# Nanobody substitutions at a surface of Drosophila ficolin-2-like

An aspartate sits on a strand of Drosophila ficolin-2-like, with an isoleucine close by and acidic loops around it. This surface is the target of the nanobody (VHH) examined here. All structures are modeled complexes of target and binder, and the outcomes are predictions drawn from them, not measurements.

Target sequence, possibly one domain of the protein: MQQSIEEKNQQISKLQNDVKNCEVKLEALKEKPIIGCTSFGDDPGVHQISFSNYSFDAICDSETAGPGWTVIQQRINGKEDFNRNWTTYREGFGSFDGDFFLGLEKIHRLTRFKPHELYIYLEKFDGKIEYARYQQFAIAGESDEYKLSISGCSGNATDMLSKNNNNKKFSTYDRDNDGWNDGNCALKHLGGWWYSDRSSKLESHRDLEKWIKIPESISSIDKQ

Starting binder: QVQLVESVGGLVQPGDSLRLSCAASGPVFRYYAMAWFRQVPGKEREFVSHISGGGKTEYADSVEGRFTISRDSAKRTVYLQMNTLAPEDTAAYYCAATLPYSDRVELPEVYDSWGQGTLVTVSS

Predicted structure:
């Protein structure tokens, strides 16, 4: 009698744990975007990106690389300061009519469930246009310091990311996650980035700024 | 913030056509939704027409079929072609622009940027 009760209690506990695990899996599936930039076709502009319990505004671009691209960073007038702290990079900063960064948390949510592409459009100061397209782009969540996963580069721009920045954690001047034991690359290079232990050698966004003419720059992440 | 400059309007006779243009400054023109409003002194601004970044158009009932809105991304310009003008079309016409999405394109408060306005007079 008592041994039978203990066996049934063990079965109840296992079933409760199984239900909890199923609920976690189901909730993760509900976080997929319901409305993304692909829903707006070739209607560029600011649109709301929606998940079942979360939404935010973003620029959808259809002219640089076809429809369905979400702009995650724009540098078009040089007026926005990109030397921001962790919280600011997490939430995003700037203005859609000028320079902006969408926010690490938003980018993580966009890329968490399936591979996305990254398209980097560069207009150099001499007027020449370059691009790099990455077939695989994602960043991990904040508990993994928004670690970068990137591969499959094509285009006519130098691959600035997959060799040195793949699998690196994001750093800001107030949160050092780089591989440089004696310093903080974000503090040295005045900006947040996925630094390696040797990022002082040309991997900062400041080196990119020396090559970019400022009327329009677009980074887009949505898969077509 | 985008700056908007309308073309010079004019004095026309009933039944005439007139085309207004609105030049927009700023590198993100392709993302702006653009609109035309008009205002008779002593009255509120009235919605005329709207065009999205992708070229989707909307019109007030009073002008649909007579007015056409269009945009030219290369020239960063939005146009209002006004055909079959009548004395009731006499007003100051304003170009407006916004980046934030809204379903209520007819509401002036949706728009962040405005031109100075240009007078169109249709004689009686």
């Amino acid at each position: 009698m008592q041994q039978s009760i203990e066996e049934k209690n063990q079965q109840i506990s296992k079933l409760q744990n199984d239900v909890k695990n199923c609920e976690v899996k189901l909730e993760a599936l509900k976080e997929k975007p319901i409305i993304g930039c692909t829903s707006f076709g070739d209607d560029p502009g600011v649109h709301q990106i929606s998940f079942s319990n979360y939404s935010f505004d973003a620029i959808c671009d259809s002219e640089t690389a076809g429809p369905g691209w979400t702009v995650i960073q724009q540098r078009i007038n040089g007026k926005e300061d990109f030397n921001r702290n962790w919280t600011t990079y997490r939430e995003g900063f700037g203005s859609f009519d000028g320079d902006f960064f969408l926010g690490l948390e938003k980018i993580h949510r966009l890329t968490r469930f399936k591979p996305h592409e990254l398209y980097i459009y560069l207009e150099k100061f001499d007027g020449k246009i370059e691009y790099a397209r990455y077939q695989q782009f994602a960043i991990a969540g904040e508990s993994d310091e928004y670690k970068l996963s990137i591969s499959g580069c094509s285009g006519n721009a130098t691959d600035m990311l997959s060799k040195n920045n793949n699998n690196k954690k994001f750093s800001t001047y107030d949160r050092d996650n780089d591989g440089w034991n004696d310093g903080n690359c974000a503090l040295k290079h005045l900006g947040g980035w996925w630094y390696s232990d040797r990022s002082s050698k040309l991997e900062s966004h400041r080196d990119l700024e020396k090559w970019i003419k400022i009327p329009e720059s677009i980074s887009s992440i949505d898969k077509q | 913030q985008v700056q908007l400059v309308e073309s010079v309007g004019g004095l026309v006779q009933p039944g005439d056509s007139l085309r207004l243009s609105c030049a927009a400054s700023g590198p993100v023109f392709r993302y702006y939704a653009m609109a035309w409003f008009r205002q008779v002194p002593g009255k509120e601004r009235e919605f005329v027409s709207h065009i999205s970044g992708g070229g989707k158009t909307e019109y007030a009932d009073s002008v649909e079929g007579r007015f056409t809105i269009s945009r030219d991304s290369a020239k960063r310009t939005v146009y209002l072609q006004m055909n079959t003008l009548a004395p009731e079309d006499t007003a100051a016409y304003y170009c407006a622009a916004t980046l934030p999405y809204s379903d209520r394109v007819e509401l002036p408060e949706v728009y962040d940027s405005w031109g100075q306005g240009t007078l169109v007079t249709v004689s009686s």

Numbering runs sequentially along each chain, not by an antibody scheme. The aspartate is target D61, which initially meets R30 and Y31 in the binder's first complementarity-determining loop, CDR1. CDR2 lies against target D43, while CDR3 reaches target V46, H47, F96 and D97.

## 1. L to I at position 99

Changing L to I at position 99 is expected to hurt, so the starting design remains the running best. Binder L99, in CDR3, rests against target V46, F96 and D97. Isoleucine is similarly hydrophobic but branches nearer the backbone, which may fit this patch less well. The variant has no reliable pose to confirm this.

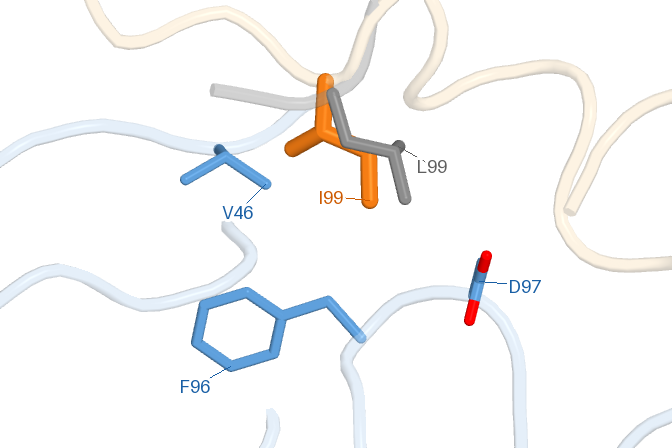
L to I at position 99, overlaid on the earlier pose near target V46, F96 and D97, with the old side chain gray, the new one orange and target residues blue. Throughout, dashed lines are the polar contacts of just the one model drawn; the description keeps to bonds found in a majority of the models.

## 2. Positions 31, 53 and 101

Together, Y to F at position 31, G to H at position 53 and Y to F at position 101 are expected to hurt, and none is kept. In the running best, Y31 hydrogen-bonds to target D61, G53 grazes target D43 and P44, and Y101 lies against target H47. The trial removes two hydroxyls and adds bulk to CDR2, but the variant's placement is uncertain and the effects cannot be separated.

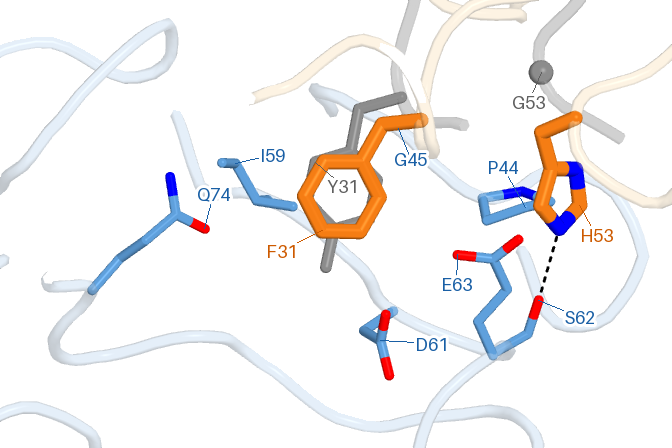
Y to F at position 31 and G to H at position 53, with target P44, G45, I59 and D61.

## 3. Y to T at position 31

Y to T at position 31 is expected to hurt and is dropped. The binder's tyrosine covers target P44, G45, I59 and D61 and hydrogen-bonds to the last. Threonine also has a hydroxyl but is probably too short to deliver it there. Its contacts cannot be modeled with confidence.

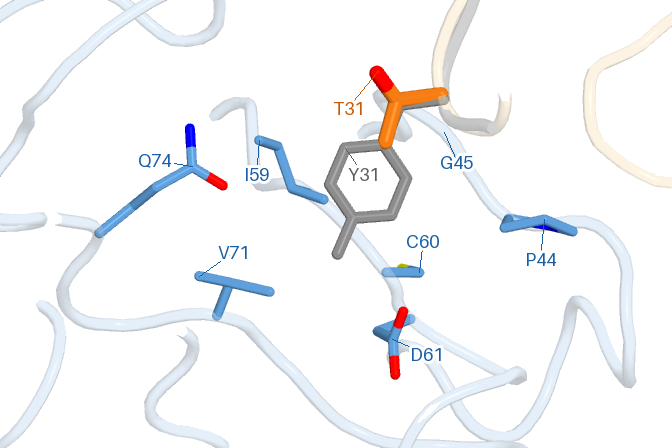
Y to T at position 31, overlaid on the earlier pose beside target P44, G45, I59 and D61.

## 4. D to S at position 112

The substitution D to S at position 112 is expected to help and enters the running best. Neither residue at this CDR3 position touches the target consistently, so contacts do not explain the gain. Removing a negative charge might ease approach to an acidic surface, or alter the loop's shape.

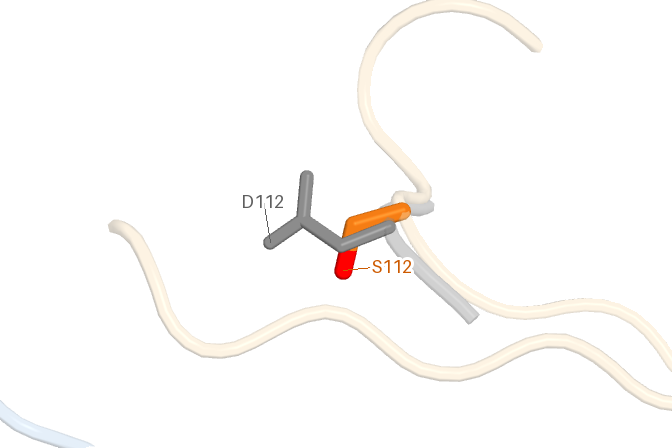
D to S at position 112, with no target residue near enough to be drawn.

## 5. R to S at position 30

On its own, R to S at position 30 is expected to hurt, and arginine stays. Binder R30 now forms salt bridges with target D61 and E63, despite lying near the positive target K213. Serine still touches E63 and hydrogen-bonds to it, but the charge pairing is gone, and binder V28 loses contact with target D97. These losses plausibly outweigh any relief from repulsion.

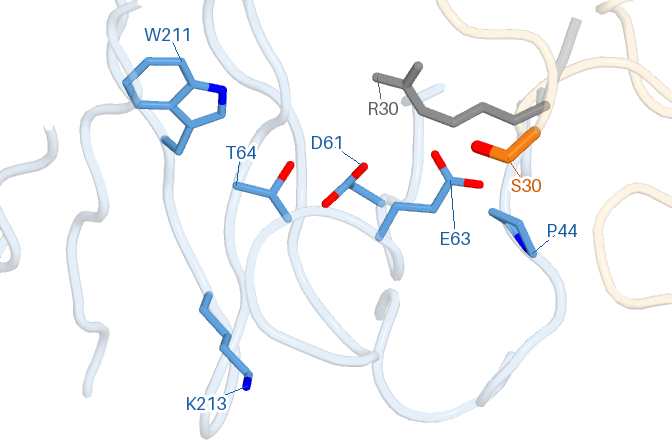
R to S at position 30, with target D61, E63 and K213.

## 6. Positions 28, 52 and 99

Combining V to Y at position 28, S to H at position 52 and L to I at position 99 is expected to hurt badly, leaving the running best unchanged. Beforehand, binder V28 touches target D97, binder S52 hydrogen-bonds to target D43, and the leucine covers target V46, F96 and D97. No dependable pose emerges afterward. Isoleucine is already unfavorable alone, and the two larger side chains may add crowding.

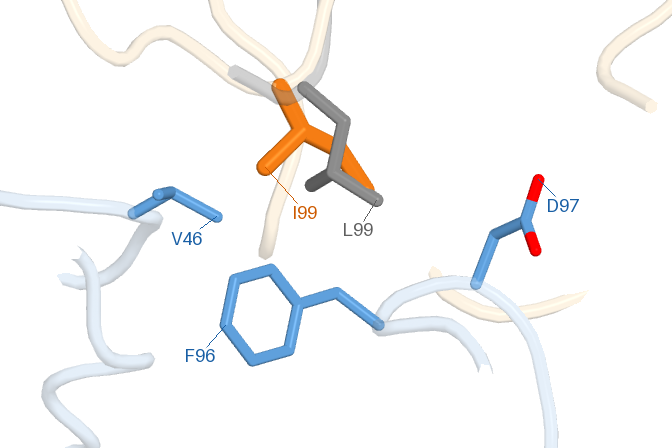
L to I at position 99, superimposed on the earlier pose with target V46, F96 and D97.

## 7. Positions 31, 54 and 100

Y to L at position 31, G to D at position 54 and P to R at position 100 are jointly expected to hurt severely, and the set is discarded. Leucine cannot supply the tyrosine's hydrogen bond to target D61. Aspartate brings negative charge to where the glycine backbone bonds to target D43, which could cause repulsion. The proline only brushes target V46. Without a trustworthy new pose, these explanations are tentative, and no single substitution can be blamed.

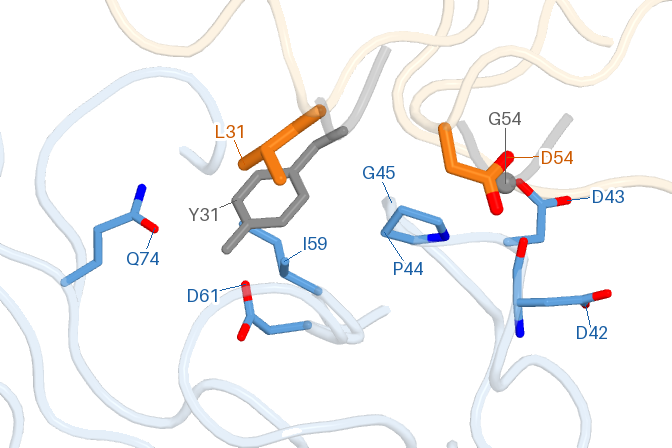
Y to L at position 31 and G to D at position 54, with target D42, D43, I59 and D61.

## 8. P to R at position 100

Taken alone, P to R at position 100 is expected to help greatly and is carried forward. Where proline skims target V46, arginine forms a salt bridge with target D57. Binder K56 gains a salt bridge with target D43, binder Y101 settles against that same aspartate, and binder L99 makes a backbone-to-backbone hydrogen bond with target V46. Meanwhile, binder Y31 leaves target P44 and G45, and binder S52 loses its bond to target D43.

The gain probably reflects charge pairing, perhaps aided by freeing the CDR3 backbone from proline's ring. It also suggests that the loss in trial 7 involves the accompanying substitutions.

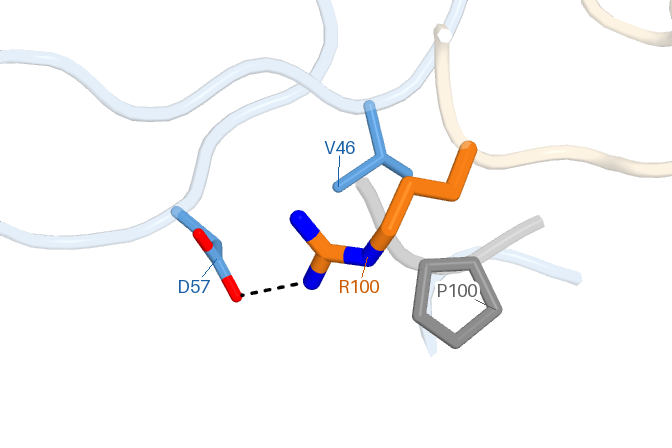
P to R at position 100, with target V46 and D57.

## 9. Y to F at position 31

Y to F at position 31 is expected to hurt, so tyrosine is retained. Phenylalanine preserves the packing against target I59 and D61 but loses the hydrogen bond to D61. A new bond from binder R30 to target T64 apparently does not compensate. Because the two side chains differ only by a hydroxyl, the comparison suggests that this group matters.

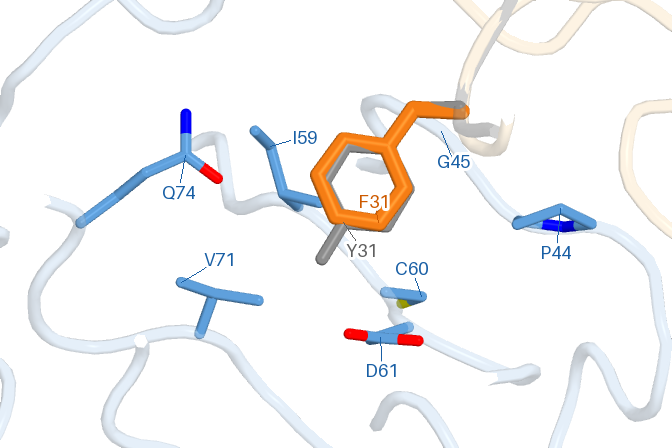
Y to F at position 31, with target I59, C60 and D61.

## 10. Positions 28, 30 and 98

V to N at position 28, R to S at position 30 and T to S at position 98 are together expected to help, and all three join the running best. Position 28 trades packing against target D97 for a hydrogen bond to target Q74, a role suited to asparagine's amide. Position 30 keeps its contact with target E63 and adds a hydrogen bond. Position 98 has no stable target contact before or after.

Elsewhere, binder S52 and G54 bond to the backbone of target D42, binder R100 meets target V46, and binder Q1 loses its bond to target D97. Unlike in trial 5, binder R30 has no salt bridges left to lose, which may make serine less costly. No substitution can take individual credit.

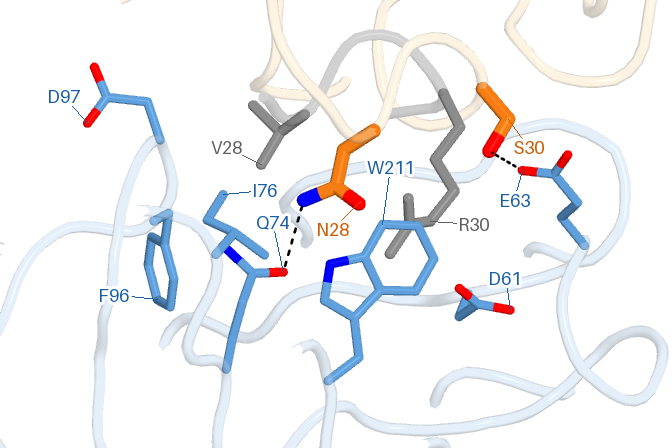
R to S at position 30 and V to N at position 28, with target E63, Q74 and D97.

## 11. L to T at position 99

Changing L to T at position 99 is expected to hurt greatly and is not adopted. The binder takes a different pose, in which threonine hydrogen-bonds to target D97 and pairs its backbone with target F96. Leucine's backbone bond to target V46 and its packing against V46 and F96 disappear. The new polar contacts seem a poor exchange for that hydrophobic fit.

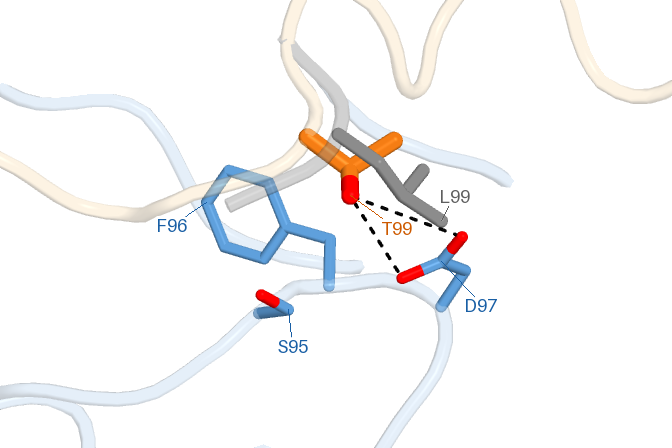
L to T at position 99, with the old binder overlaid on the new pose near target S95, F96 and D97.

## 12. Positions 27, 32 and 101

As a group, P to R at position 27, Y to R at position 32 and Y to P at position 101 are expected to hurt severely and are set aside. Binder R27 keeps the contact with target I76 and forms a salt bridge with target E123. Binder R32 pairs with target D97, which the tyrosine hardly reaches.

Binder P101 still lies against target D43 and H47 but loses the backbone bond to target V46, consistent with proline's missing amide hydrogen. Binder S52, K56 and R100 also lose their contacts with target D42, D43 and V46, respectively. Added salt bridges apparently cannot offset this wider disruption.

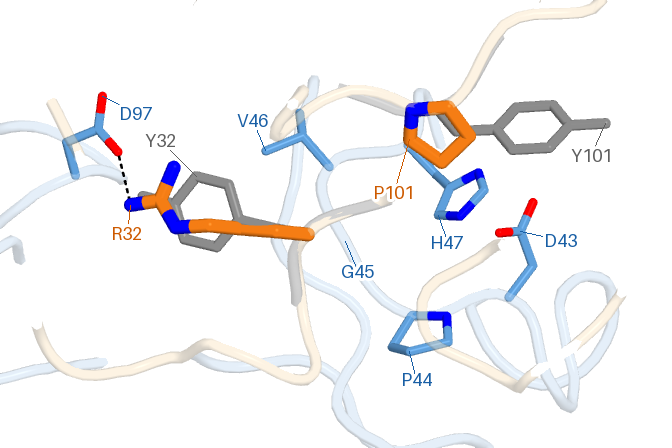
Y to P at position 101 and Y to R at position 32, with target D43, V46, H47 and D97.

## 13. Positions 27, 30 and 101

P to L at position 27, S to L at position 30 and Y to D at position 101 are expected to hurt badly in combination, and the running best stands. The original residues meet target I76, target E63, and target D43, V46 and H47, respectively. Leucine cannot replace serine's side-chain hydrogen bond, and aspartate may repel target D43. The variant cannot be placed reliably, so both explanations remain conjecture.

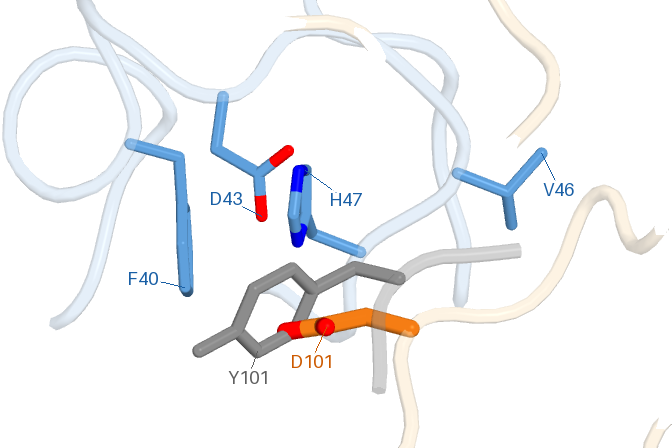
Y to D at position 101, with target F40, D43, V46 and H47.

## 14. G to H at position 53

By itself, G to H at position 53 is expected to hurt greatly, and glycine stays. Glycine scarcely meets target D42 and P44, whereas histidine packs against and hydrogen-bonds to target D43 and P44. Binder Q1 also bonds again to target D97. However, binder S52 and G54 lose their bonds to target D42, and binder K56 loses its salt bridge to target D43. The added bulk probably displaces its CDR2 neighbors.

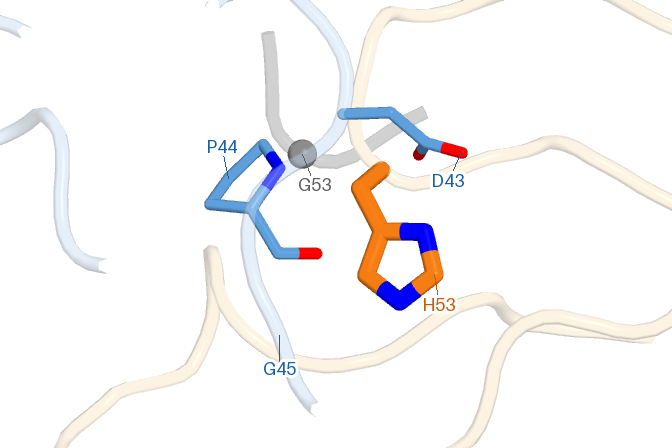
G to H at position 53, with target D43, P44 and G45.

## 15. Y to T at position 31

Repeated on the current running best, Y to T at position 31 is expected to hurt severely and is rejected. Tyrosine's packing against target I59 and D61 and its hydrogen bond to D61 give way to glancing contacts. This supports the inference that a hydroxyl is useful here only with enough reach.

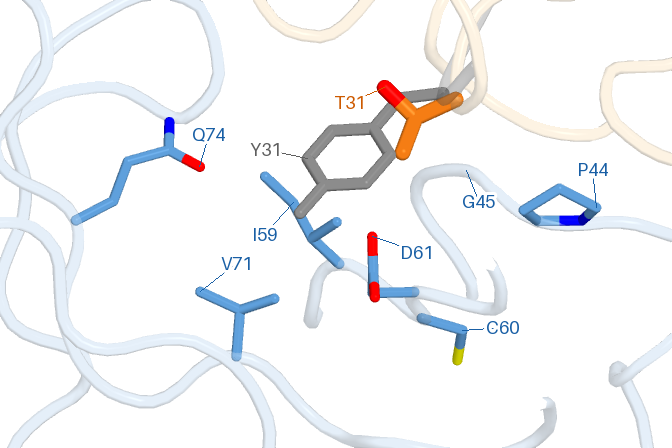
Y to T at position 31, with target P44, G45, I59, C60 and D61.

## The final design and what the target favors

The overall best is the design from trial 10. It carries V to N at position 28, R to S at position 30, T to S at position 98, P to R at position 100 and D to S at position 112. Its interface is modeled confidently, and it is predicted to bind far better than the starting design.

Final binder: QVQLVESVGGLVQPGDSLRLSCAASGPNFSYYAMAWFRQVPGKEREFVSHISGGGKTEYADSVEGRFTISRDSAKRTVYLQMNTLAPEDTAAYYCAASLRYSDRVELPEVYSSWGQGTLVTVSS

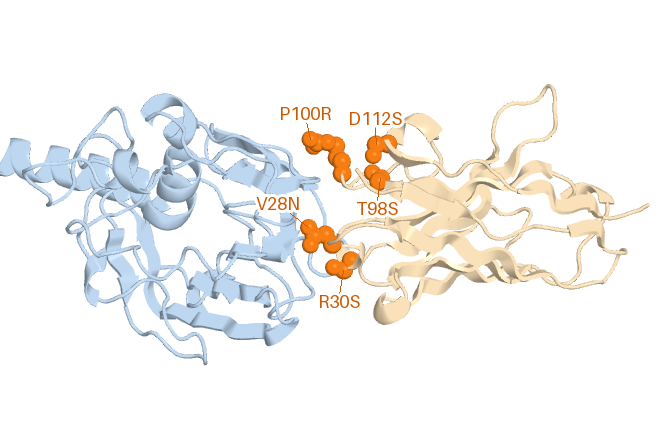
The whole final complex, with the target pale blue, the binder pale orange and side chains that differ from the start as orange spheres.

The predictions favor a binder that complements this acidic site while preserving close backbone contacts. In CDR3, they favor arginine at position 100 for target D57, leucine at 99 for target V46 and F96, and retaining tyrosine at 101 against target D43 and H47, with the backbones of 99 and 101 bonded to target V46. In CDR1, they favor both the ring and the hydroxyl of Y31 for target I59 and D61. Small polar residues at binder positions 28 and 30 suit target Q74 and E63, although the evidence comes from a combined trial. In CDR2, glycine at 53 appears to let S52, G54 and K56 engage target D42 and D43.

The predictions disfavor β-branched residues at binder position 99, a short or hydroxyl-free side chain at 31, and bulk at 53. Less certainly, they argue against proline at 101 and acidic residues facing target D43. New contacts are not expected to help when they disrupt the binder's hold on target D42, D43 and V46.